Engineer: The design is an antibody Fv against the YcgL domain-containing protein Tgr7_3126, from Gammaproteobacteria.

Target sequence: MQVYVYKSRRKPDTYIYLARKDDFEVIPAPLKQVFGTPEFTLEFELTPERTLAQEDPESVLASLRERGFHLQMPPQNERPL

Starting design: VH: QVQLVQSGAEVKKPGASVKVSCKAFGYSVTESFMHWVRQAPGQGLEWVGWILPWVGITNYAQKFQGRVTMTRDTSISTAYMELSRLRSDDTAVYYCAREGEETLALDIWGQGTMVTVSS VL: DIQMTQSPSSVSASVGDRVTIACRASESIGDDLNWYQQRPGKAPQLLIYAADNLHSGVPSRFSGSGSGTDFTLTINSLQPEDFATYYCQQGDDWPLTFGGGTKLEIK

Here is the predicted structure of the unmutated complex.
Amino acid sequence: MQVYVYKSRRKPDTYIYLARKDDFEVIPAPLKQVFGTPEFTLEFELTPERTLAQEDPESVLASLRERGFHLQMPPQNERPL
Amino acid sequence: QVQLVQSGAEVKKPGASVKVSCKAFGYSVTESFMHWVRQAPGQGLEWVGWILPWVGITNYAQKFQGRVTMTRDTSISTAYMELSRLRSDDTAVYYCAREGEETLALDIWGQGTMVTVSS
Amino acid sequence: DIQMTQSPSSVSASVGDRVTIACRASESIGDDLNWYQQRPGKAPQLLIYAADNLHSGVPSRFSGSGSGTDFTLTINSLQPEDFATYYCQQGDDWPLTFGGGTKLEIK
Repeated sequence: MQVYVYKSRRKPDTYIYLARKDDFEVIPAPLKQVFGTPEFTLEFELTPERTLAQEDPESVLASLRERGFHLQMPPQNERPL
Repeated sequence: QVQLVQSGAEVKKPGASVKVSCKAFGYSVTESFMHWVRQAPGQGLEWVGWILPWVGITNYAQKFQGRVTMTRDTSISTAYMELSRLRSDDTAVYYCAREGEETLALDIWGQGTMVTVSS
Repeated sequence: DIQMTQSPSSVSASVGDRVTIACRASESIGDDLNWYQQRPGKAPQLLIYAADNLHSGVPSRFSGSGSGTDFTLTINSLQPEDFATYYCQQGDDWPLTFGGGTKLEIK
């Protein structure tokens, strides 16, 4: 499946994957508001065998098939003080 | 008139689970993020997480990851928060709060649900 | 996570006084700072969003200022209903975080 990745300008290290390039209408309105203007970053072919740094590829594929988008958020770990 | 009405107080033993409901009136729960915030007696406010009810996507504070589950039933405009493996330090008032579309802040709060965990 | 430090933790004042409450973020949050009022036994209520915007129905004696890391809530001419606890909250990044609160008491 070809996927299209967009970076949030408002939320650090937050990305949306789309199944169709620039198909922002599949994103819920409140999520679009907090995400801000999407910045296209890259596209690639996603398969169940492909290794993703932060995500399970089968979960991403399921989300894209079901909703047309996938929200990727950073881990919420803080550095010790 | 927009309001959030929560389920009643709960008394639980350590190790049990609690499920708090939050029903939206005057707007559809699908229109906004729903946040959950708790307040231990005499303490400040602590964010638990949010749910995006239209699609069921959630985001939890790390402290609650693995113990909290947020769900919804859009047919009755209701959000839920379930907290498992309760400890005495989970004793708190639990609030649901809507994120306002214009404000991007928590502009409508439920009345709170007291959860008491005692041995 | 963004840490929010609020000062003072409590303040005593009289009706008619002017009170200033400070809130500091551990990193820049732009203007994504909200203020809430919580009266005893009640849920919090939004007062100010995006640093300096009064929420609908909030009296004009309340004002907010600041950007970046340093923010201030000011209450001019305190009224009896203003004796409550005040919280700042950043909305810049998840998890959302709150200041420790400032309890405003009648002198």

How does it sit on the target?

Analyst: All structures and binding outcomes here come from computed predictions, with nothing measured. Numbering runs sequentially along each chain rather than by an antibody scheme.

Heavy Phe33, in CDR-H1, rests on the target's helical Pro30, Leu31 and Val34. In CDR-H2, heavy Leu52, Trp54 and Val55 gather around target Pro28, while heavy Val55 and Ile57 cover target Arg67 and Phe69. Heavy Trp50 and Asn59 meet target Met73, with Asn59 also hydrogen bonding to target Gln76. Heavy Glu101 makes a backbone hydrogen bond with target Gln33.

In CDR-L3, light Gly91 and Asp92 make backbone hydrogen bonds with Lys11 in a target loop. Light Asp93 lies against target Pro12, and light Trp94 against target Lys11, Val34 and Met73. This design is the initial reference, and any mutant predicted to improve on the reference replaces it.

Engineer: What does heavy p.Leu104Pro do in CDR-H3?

Analyst: That mutant is expected to be a much weaker binder. The leucine only grazes target Arg10, Gln33 and Val34, yet with proline the Fv cannot be placed on the target with confidence. Proline restricts the backbone and removes its amide hydrogen, so it may distort the loop. The reference keeps leucine.

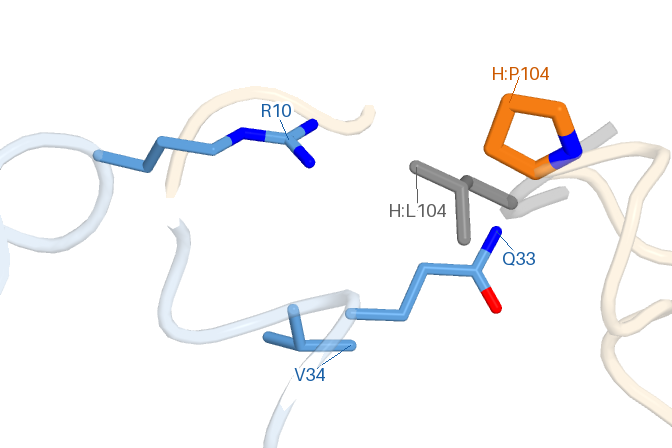
Heavy p.Leu104Pro is shown with the old side chain in gray, the new one in orange, and target Arg10, Gln33 and Val34 in blue. Here and below, any dashes link polar atoms that lie close in one sampled model; some don't hold up in repeat predictions, and the text doesn't count them.

Engineer: And heavy p.Leu104Ile, at the same position?

Analyst: It too is expected to be a much weaker binder, so the reference stands. Leucine's faint contacts again give way to an uncertain binding pose. Isoleucine is just as large and similarly hydrophobic but branches closer to the backbone, which suggests that shape matters here.

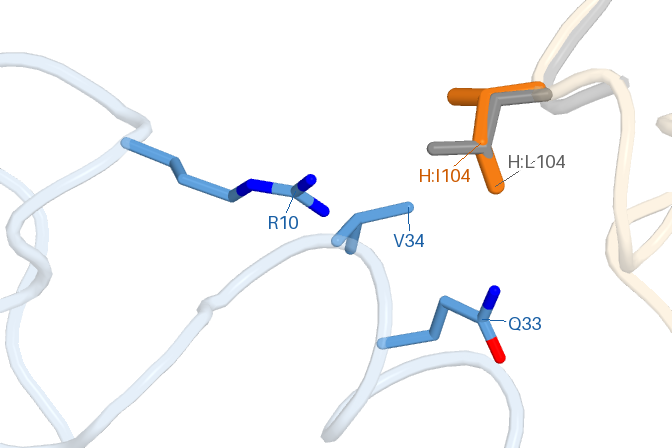
Heavy p.Leu104Ile is overlaid on the reference pose beside target Arg10, Gln33 and Val34.

Engineer: How does light p.Asp92Tyr fare in CDR-L3?

Analyst: It is expected to be a stronger binder and becomes the reference. Aspartate's contact is a backbone hydrogen bond with target Lys11, whereas tyrosine lies against target Pro12. Aromatic rings pair well with proline rings, which plausibly accounts for the gain.

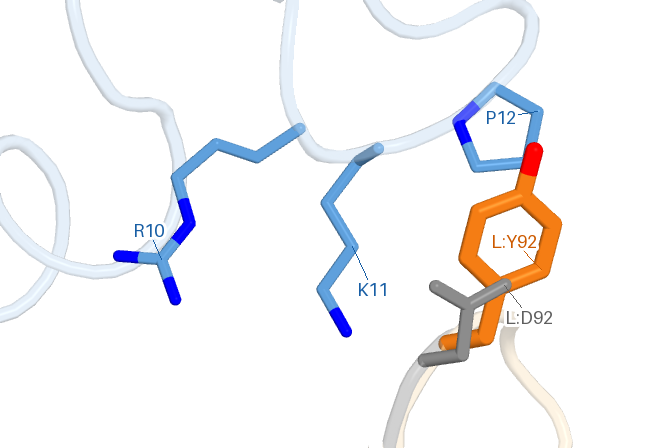
Light p.Asp92Tyr appears with target Arg10, Lys11 and Pro12.

Engineer: With that tyrosine in place, what about heavy p.Leu104Asn?

Analyst: A weaker binder is expected, and leucine stays. Where leucine skims the surface, asparagine hydrogen bonds to target Gln33. Relative to the current reference, heavy Gln62 also gains contact with target Gln76, and heavy Glu101 regains its backbone hydrogen bond with target Gln33. These additions don't explain the decline. One possibility is that stripping water from the polar amide costs more than its bond repays.

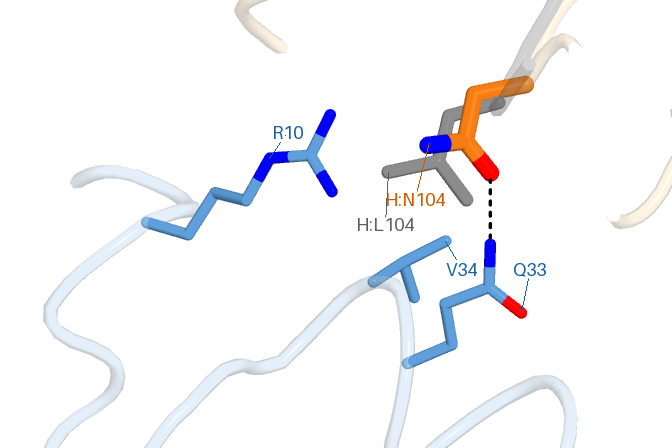
Heavy p.Leu104Asn is drawn with target Arg10, Gln33 and Val34.

Engineer: What happens with heavy p.Glu101Met, also in CDR-H3?

Analyst: The prediction is a stronger binder, so methionine joins light Tyr92 in the reference. Just before the substitution, the glutamate hardly reaches target Gln33. Methionine settles against target Ala29, Pro30 and Gln33, and makes the backbone hydrogen bond with Gln33. A flexible, uncharged side chain probably suits this largely nonpolar stretch of helix better than a carboxylate does.

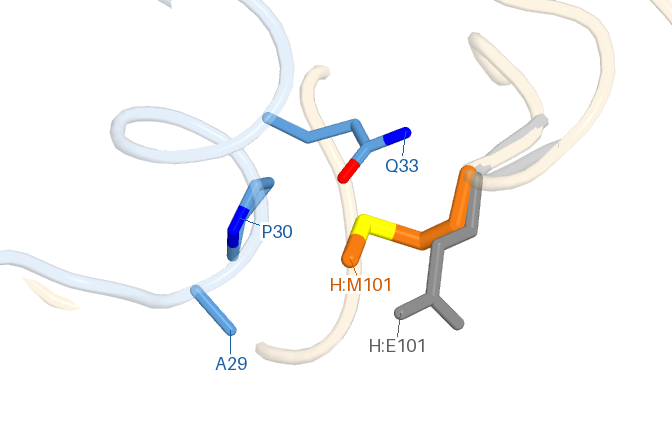
Heavy p.Glu101Met is shown beside target Ala29, Pro30 and Gln33.

Engineer: In CDR-H2, what is the effect of heavy p.Leu52Phe?

Analyst: This mutant is expected to be a much weaker binder and is set aside. Phenylalanine meets target Pro28, Pro30 and Leu31 as leucine does, but its neighbours suffer. Heavy Val55 loses its packing against target Pro28 and Phe69, and heavy Ile57 against target Arg67. The larger ring seems to prop the rest of the loop away from the surface.

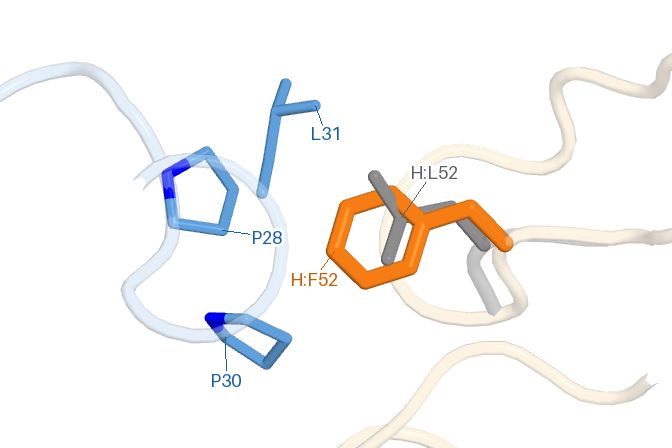
Heavy p.Leu52Phe appears with target Pro28, Pro30 and Leu31.

Engineer: Back in CDR-H3, how does heavy p.Leu104Tyr compare?

Analyst: A much weaker binder is predicted, leaving the reference unchanged. In this reference, leucine rests against target Gln33. Tyrosine contacts target Arg10, Gln33 and Val34 and hydrogen bonds to Arg10 and Gln33, so the contacts alone don't account for the loss. Taken with proline, isoleucine and asparagine, it suggests that the loop depends on leucine's particular combination of shape and hydrophobicity.

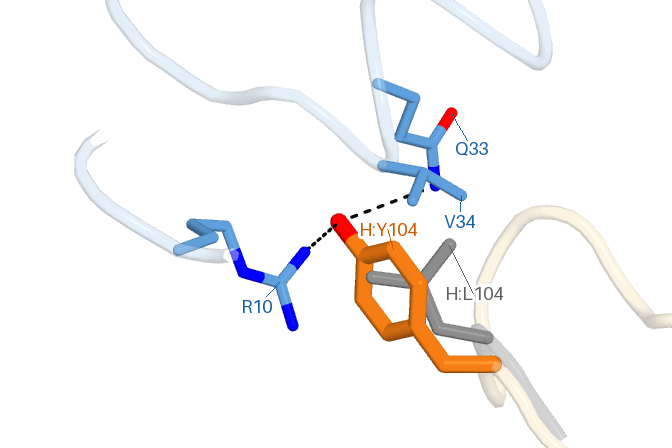
Heavy p.Leu104Tyr is drawn beside target Arg10, Gln33 and Val34.

Engineer: What about heavy p.Met101Trp?

Analyst: With tryptophan, the Fv is expected to be a much weaker binder. Methionine's packing on target Ala29, Pro30 and Gln33 disappears along with the backbone hydrogen bond, leaving only a glancing touch on Gln33. The broad, rigid indole probably cannot follow the helix surface as a slender chain can. Methionine is retained.

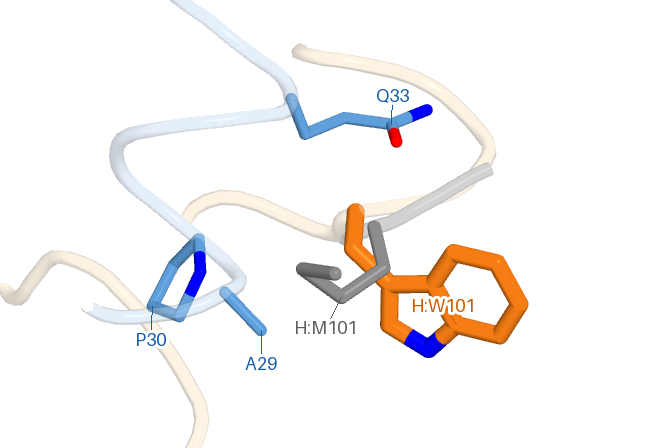
Heavy p.Met101Trp is shown with target Ala29, Pro30 and Gln33.

Engineer: In CDR-H1, how does heavy p.Glu31Leu turn out?

Analyst: It is expected to be a much weaker binder, so glutamate stays. Either residue only brushes target Pro30, but in the mutant heavy Met101 stops packing against target Gln33. The effect may therefore be indirect, with a polar residue at this edge helping the nearby loops sit as they do.

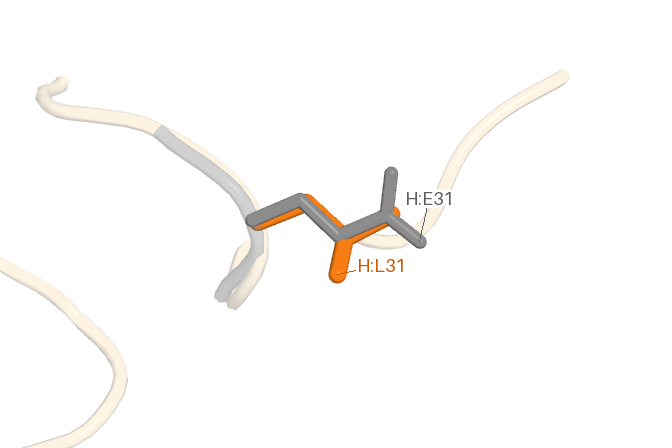
Heavy p.Glu31Leu is shown with no target residue close enough to draw.

Engineer: What does light p.Gly91Trp do in CDR-L3?

Analyst: It gives what is expected to be a weaker binder, and it is not carried forward. The backbone hydrogen bond with target Lys11 survives, and the indole adds contact with target Arg10, Lys11 and Val34. The cost is not evident from those contacts, though fitting so large a group where glycine sits may strain the loop.

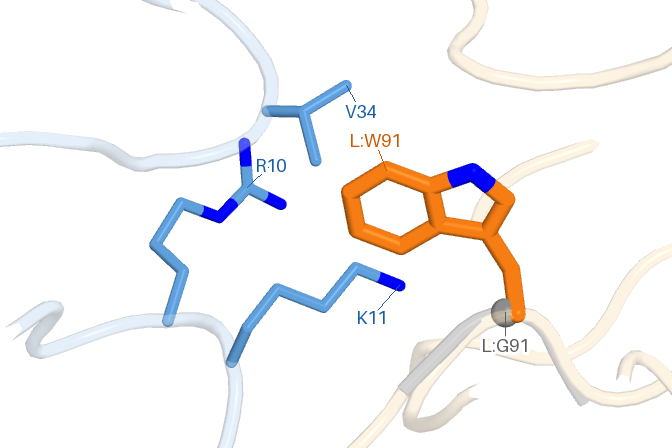
Light p.Gly91Trp appears beside target Arg10, Lys11 and Val34.

Engineer: And light p.Trp94Glu, in the same loop?

Analyst: Here the expectation is a much weaker binder, and the reference holds. Tryptophan spans target Lys11, Val34 and Met73, which lie far apart in sequence. With glutamate, no reliable binding arrangement emerges. A smaller, charged side chain presumably cannot replace that broad nonpolar surface, even with a lysine nearby.

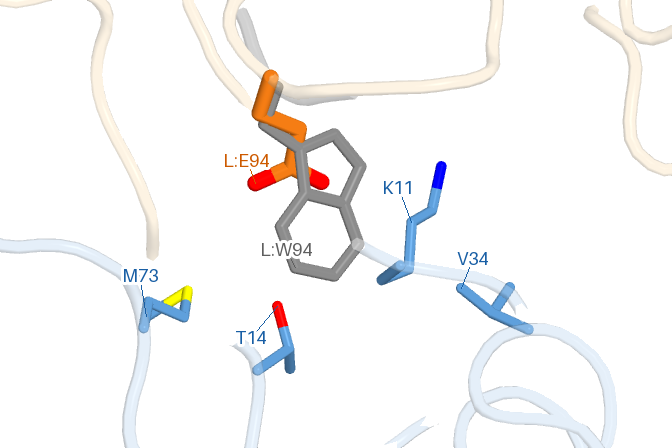
Light p.Trp94Glu is overlaid on the reference pose with target Lys11, Thr14, Val34 and Met73.

Engineer: How does heavy p.Asn59Asp fare in CDR-H2?

Analyst: The mutant is expected to be a much weaker binder, so asparagine remains. Both residues lie against target Met73, and the losses appear in CDR-H3. Heavy Met101 gives up its backbone hydrogen bond with target Gln33, and heavy Leu104 its packing on that residue. Since the shape hardly changes, a negative charge beside the nonpolar target Met73 may be shifting how the Fv sits.

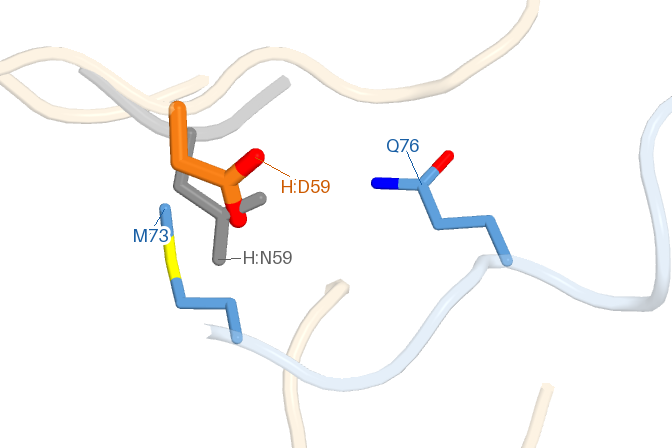
Heavy p.Asn59Asp is drawn with target Met73 and Gln76.

Engineer: What is the outcome of light p.Asp93Thr, in CDR-L3?

Analyst: A stronger binder is expected, and this mutant becomes the reference. Threonine rests on target Pro12 just as aspartate does, so the contacts leave the gain unexplained. Removing a charge and adding a methyl group might make a better neighbour for the proline ring.

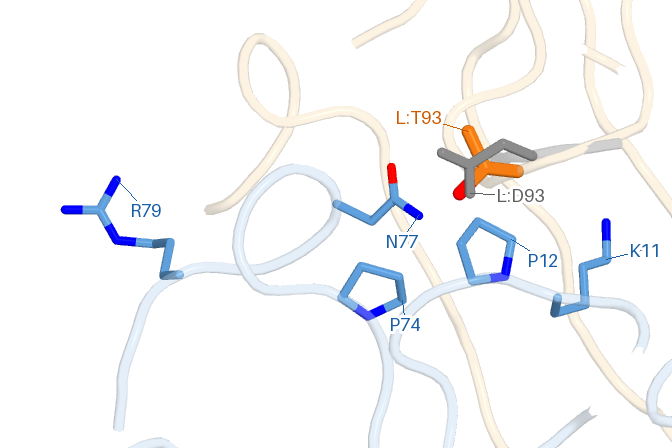
Light p.Asp93Thr is shown with target Lys11, Pro12, Pro74, Asn77 and Arg79.

Engineer: Returning to CDR-H1, what about heavy p.Glu31Trp?

Analyst: That one is expected to be a much weaker binder and is dropped. Like glutamate, tryptophan scarcely reaches target Pro30. Light Trp94 gains contact with target Pro74, which offers no reason for a loss. As leucine also fares badly here, this peripheral position appears to prefer a charged or polar residue to a hydrophobic one.

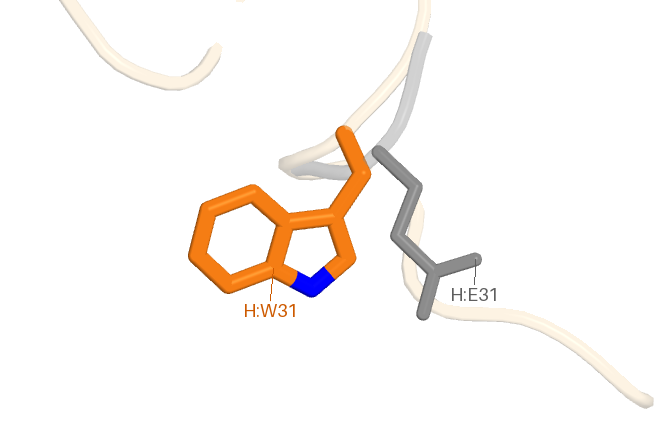
Heavy p.Glu31Trp appears with no target residue near enough to include.

Engineer: What follows from light p.Pro95Ser, in CDR-L3?

Analyst: It is expected to be a stronger binder and takes over as the reference. Proline just grazes target Gln76, and serine has no consistent target contact, but the adjacent residues shift. Light Thr93 trades its packing on target Pro12 for a backbone hydrogen bond with target Lys11. Light Trp94 now lies against target Thr14 and hydrogen bonds to it. Releasing proline's backbone constraint probably lets the loop settle more favorably.

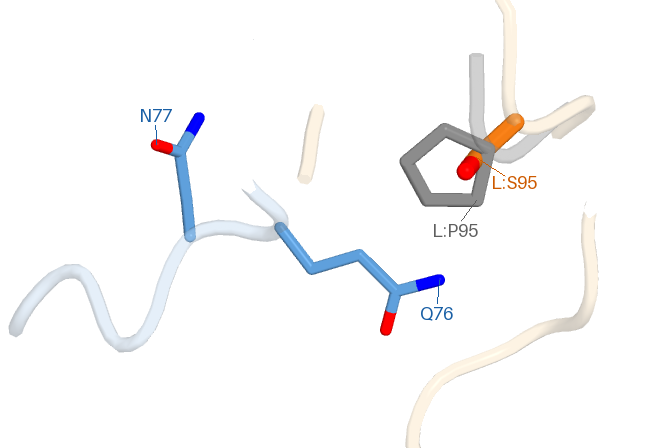
Light p.Pro95Ser is drawn beside target Gln76 and Asn77.

Engineer: Which design ranks highest overall?

Analyst: The one combining heavy p.Glu101Met with light p.Asp92Tyr/p.Asp93Thr/p.Pro95Ser. It is expected to be a much stronger binder than the start, and its interface is modelled with confidence.

Final design: VH: QVQLVQSGAEVKKPGASVKVSCKAFGYSVTESFMHWVRQAPGQGLEWVGWILPWVGITNYAQKFQGRVTMTRDTSISTAYMELSRLRSDDTAVYYCAREGMETLALDIWGQGTMVTVSS VL: DIQMTQSPSSVSASVGDRVTIACRASESIGDDLNWYQQRPGKAPQLLIYAADNLHSGVPSRFSGSGSGTDFTLTINSLQPEDFATYYCQQGYTWSLTFGGGTKLEIK

Heavy Phe33 and CDR-H2 keep their original packing, while heavy Met101 and Leu104 both meet target Gln33. Light Gly91, Tyr92 and Thr93 make backbone hydrogen bonds with target Lys11, and light Trp94 contacts target Lys11, Thr14, Val34, Leu71, Met73 and Pro74. In CDR-L1, light Glu27 forms a salt bridge with target Arg79, and light Asp32 with target Arg10, though neither bridge can be traced to a particular substitution.

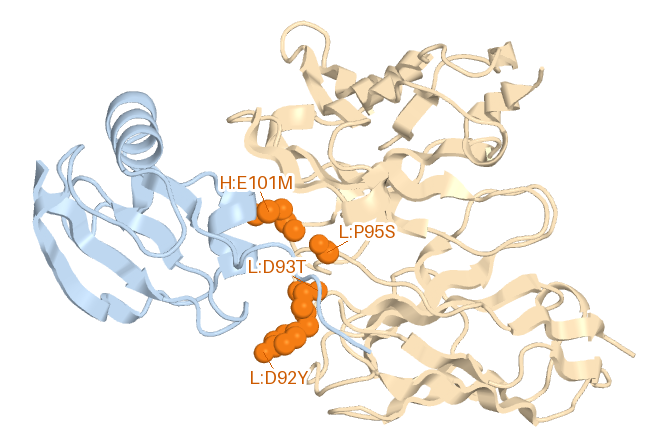
The whole final complex is shown with the target in pale blue, the binder in pale orange, and the side chains that differ from the start as orange spheres.

Engineer: So what does this target want from a binder?

Analyst: The predictions favor closely fitted nonpolar side chains over the target's Pro28 to Val34 stretch and the nearby Phe69. Heavy Phe33 and CDR-H2 supply much of that cover, with leucine preferred to phenylalanine at heavy 52. CDR-H3 does best with flexible methionine at heavy 101 and leucine at heavy 104.

Around target Lys11 and Pro12, they favor a CDR-L3 that offers backbone hydrogen bonds and aromatic surfaces. Among the residues compared, that means glycine at light 91, tyrosine at 92, neutral threonine at 93, tryptophan at 94 as the apparent anchor, and serine rather than proline at 95.

They disfavor bulky rings at heavy 52, 101 and 104 and light 91, and also proline, isoleucine or asparagine at heavy 104. Negative charge fares poorly at heavy 59 and 101 and light 92 to 94, yet glutamate does better than leucine or tryptophan at the peripheral heavy 31. Added contacts alone do not ensure stronger predicted binding, so the side chains to favor are those that fit their patch of target while leaving their neighbours well seated.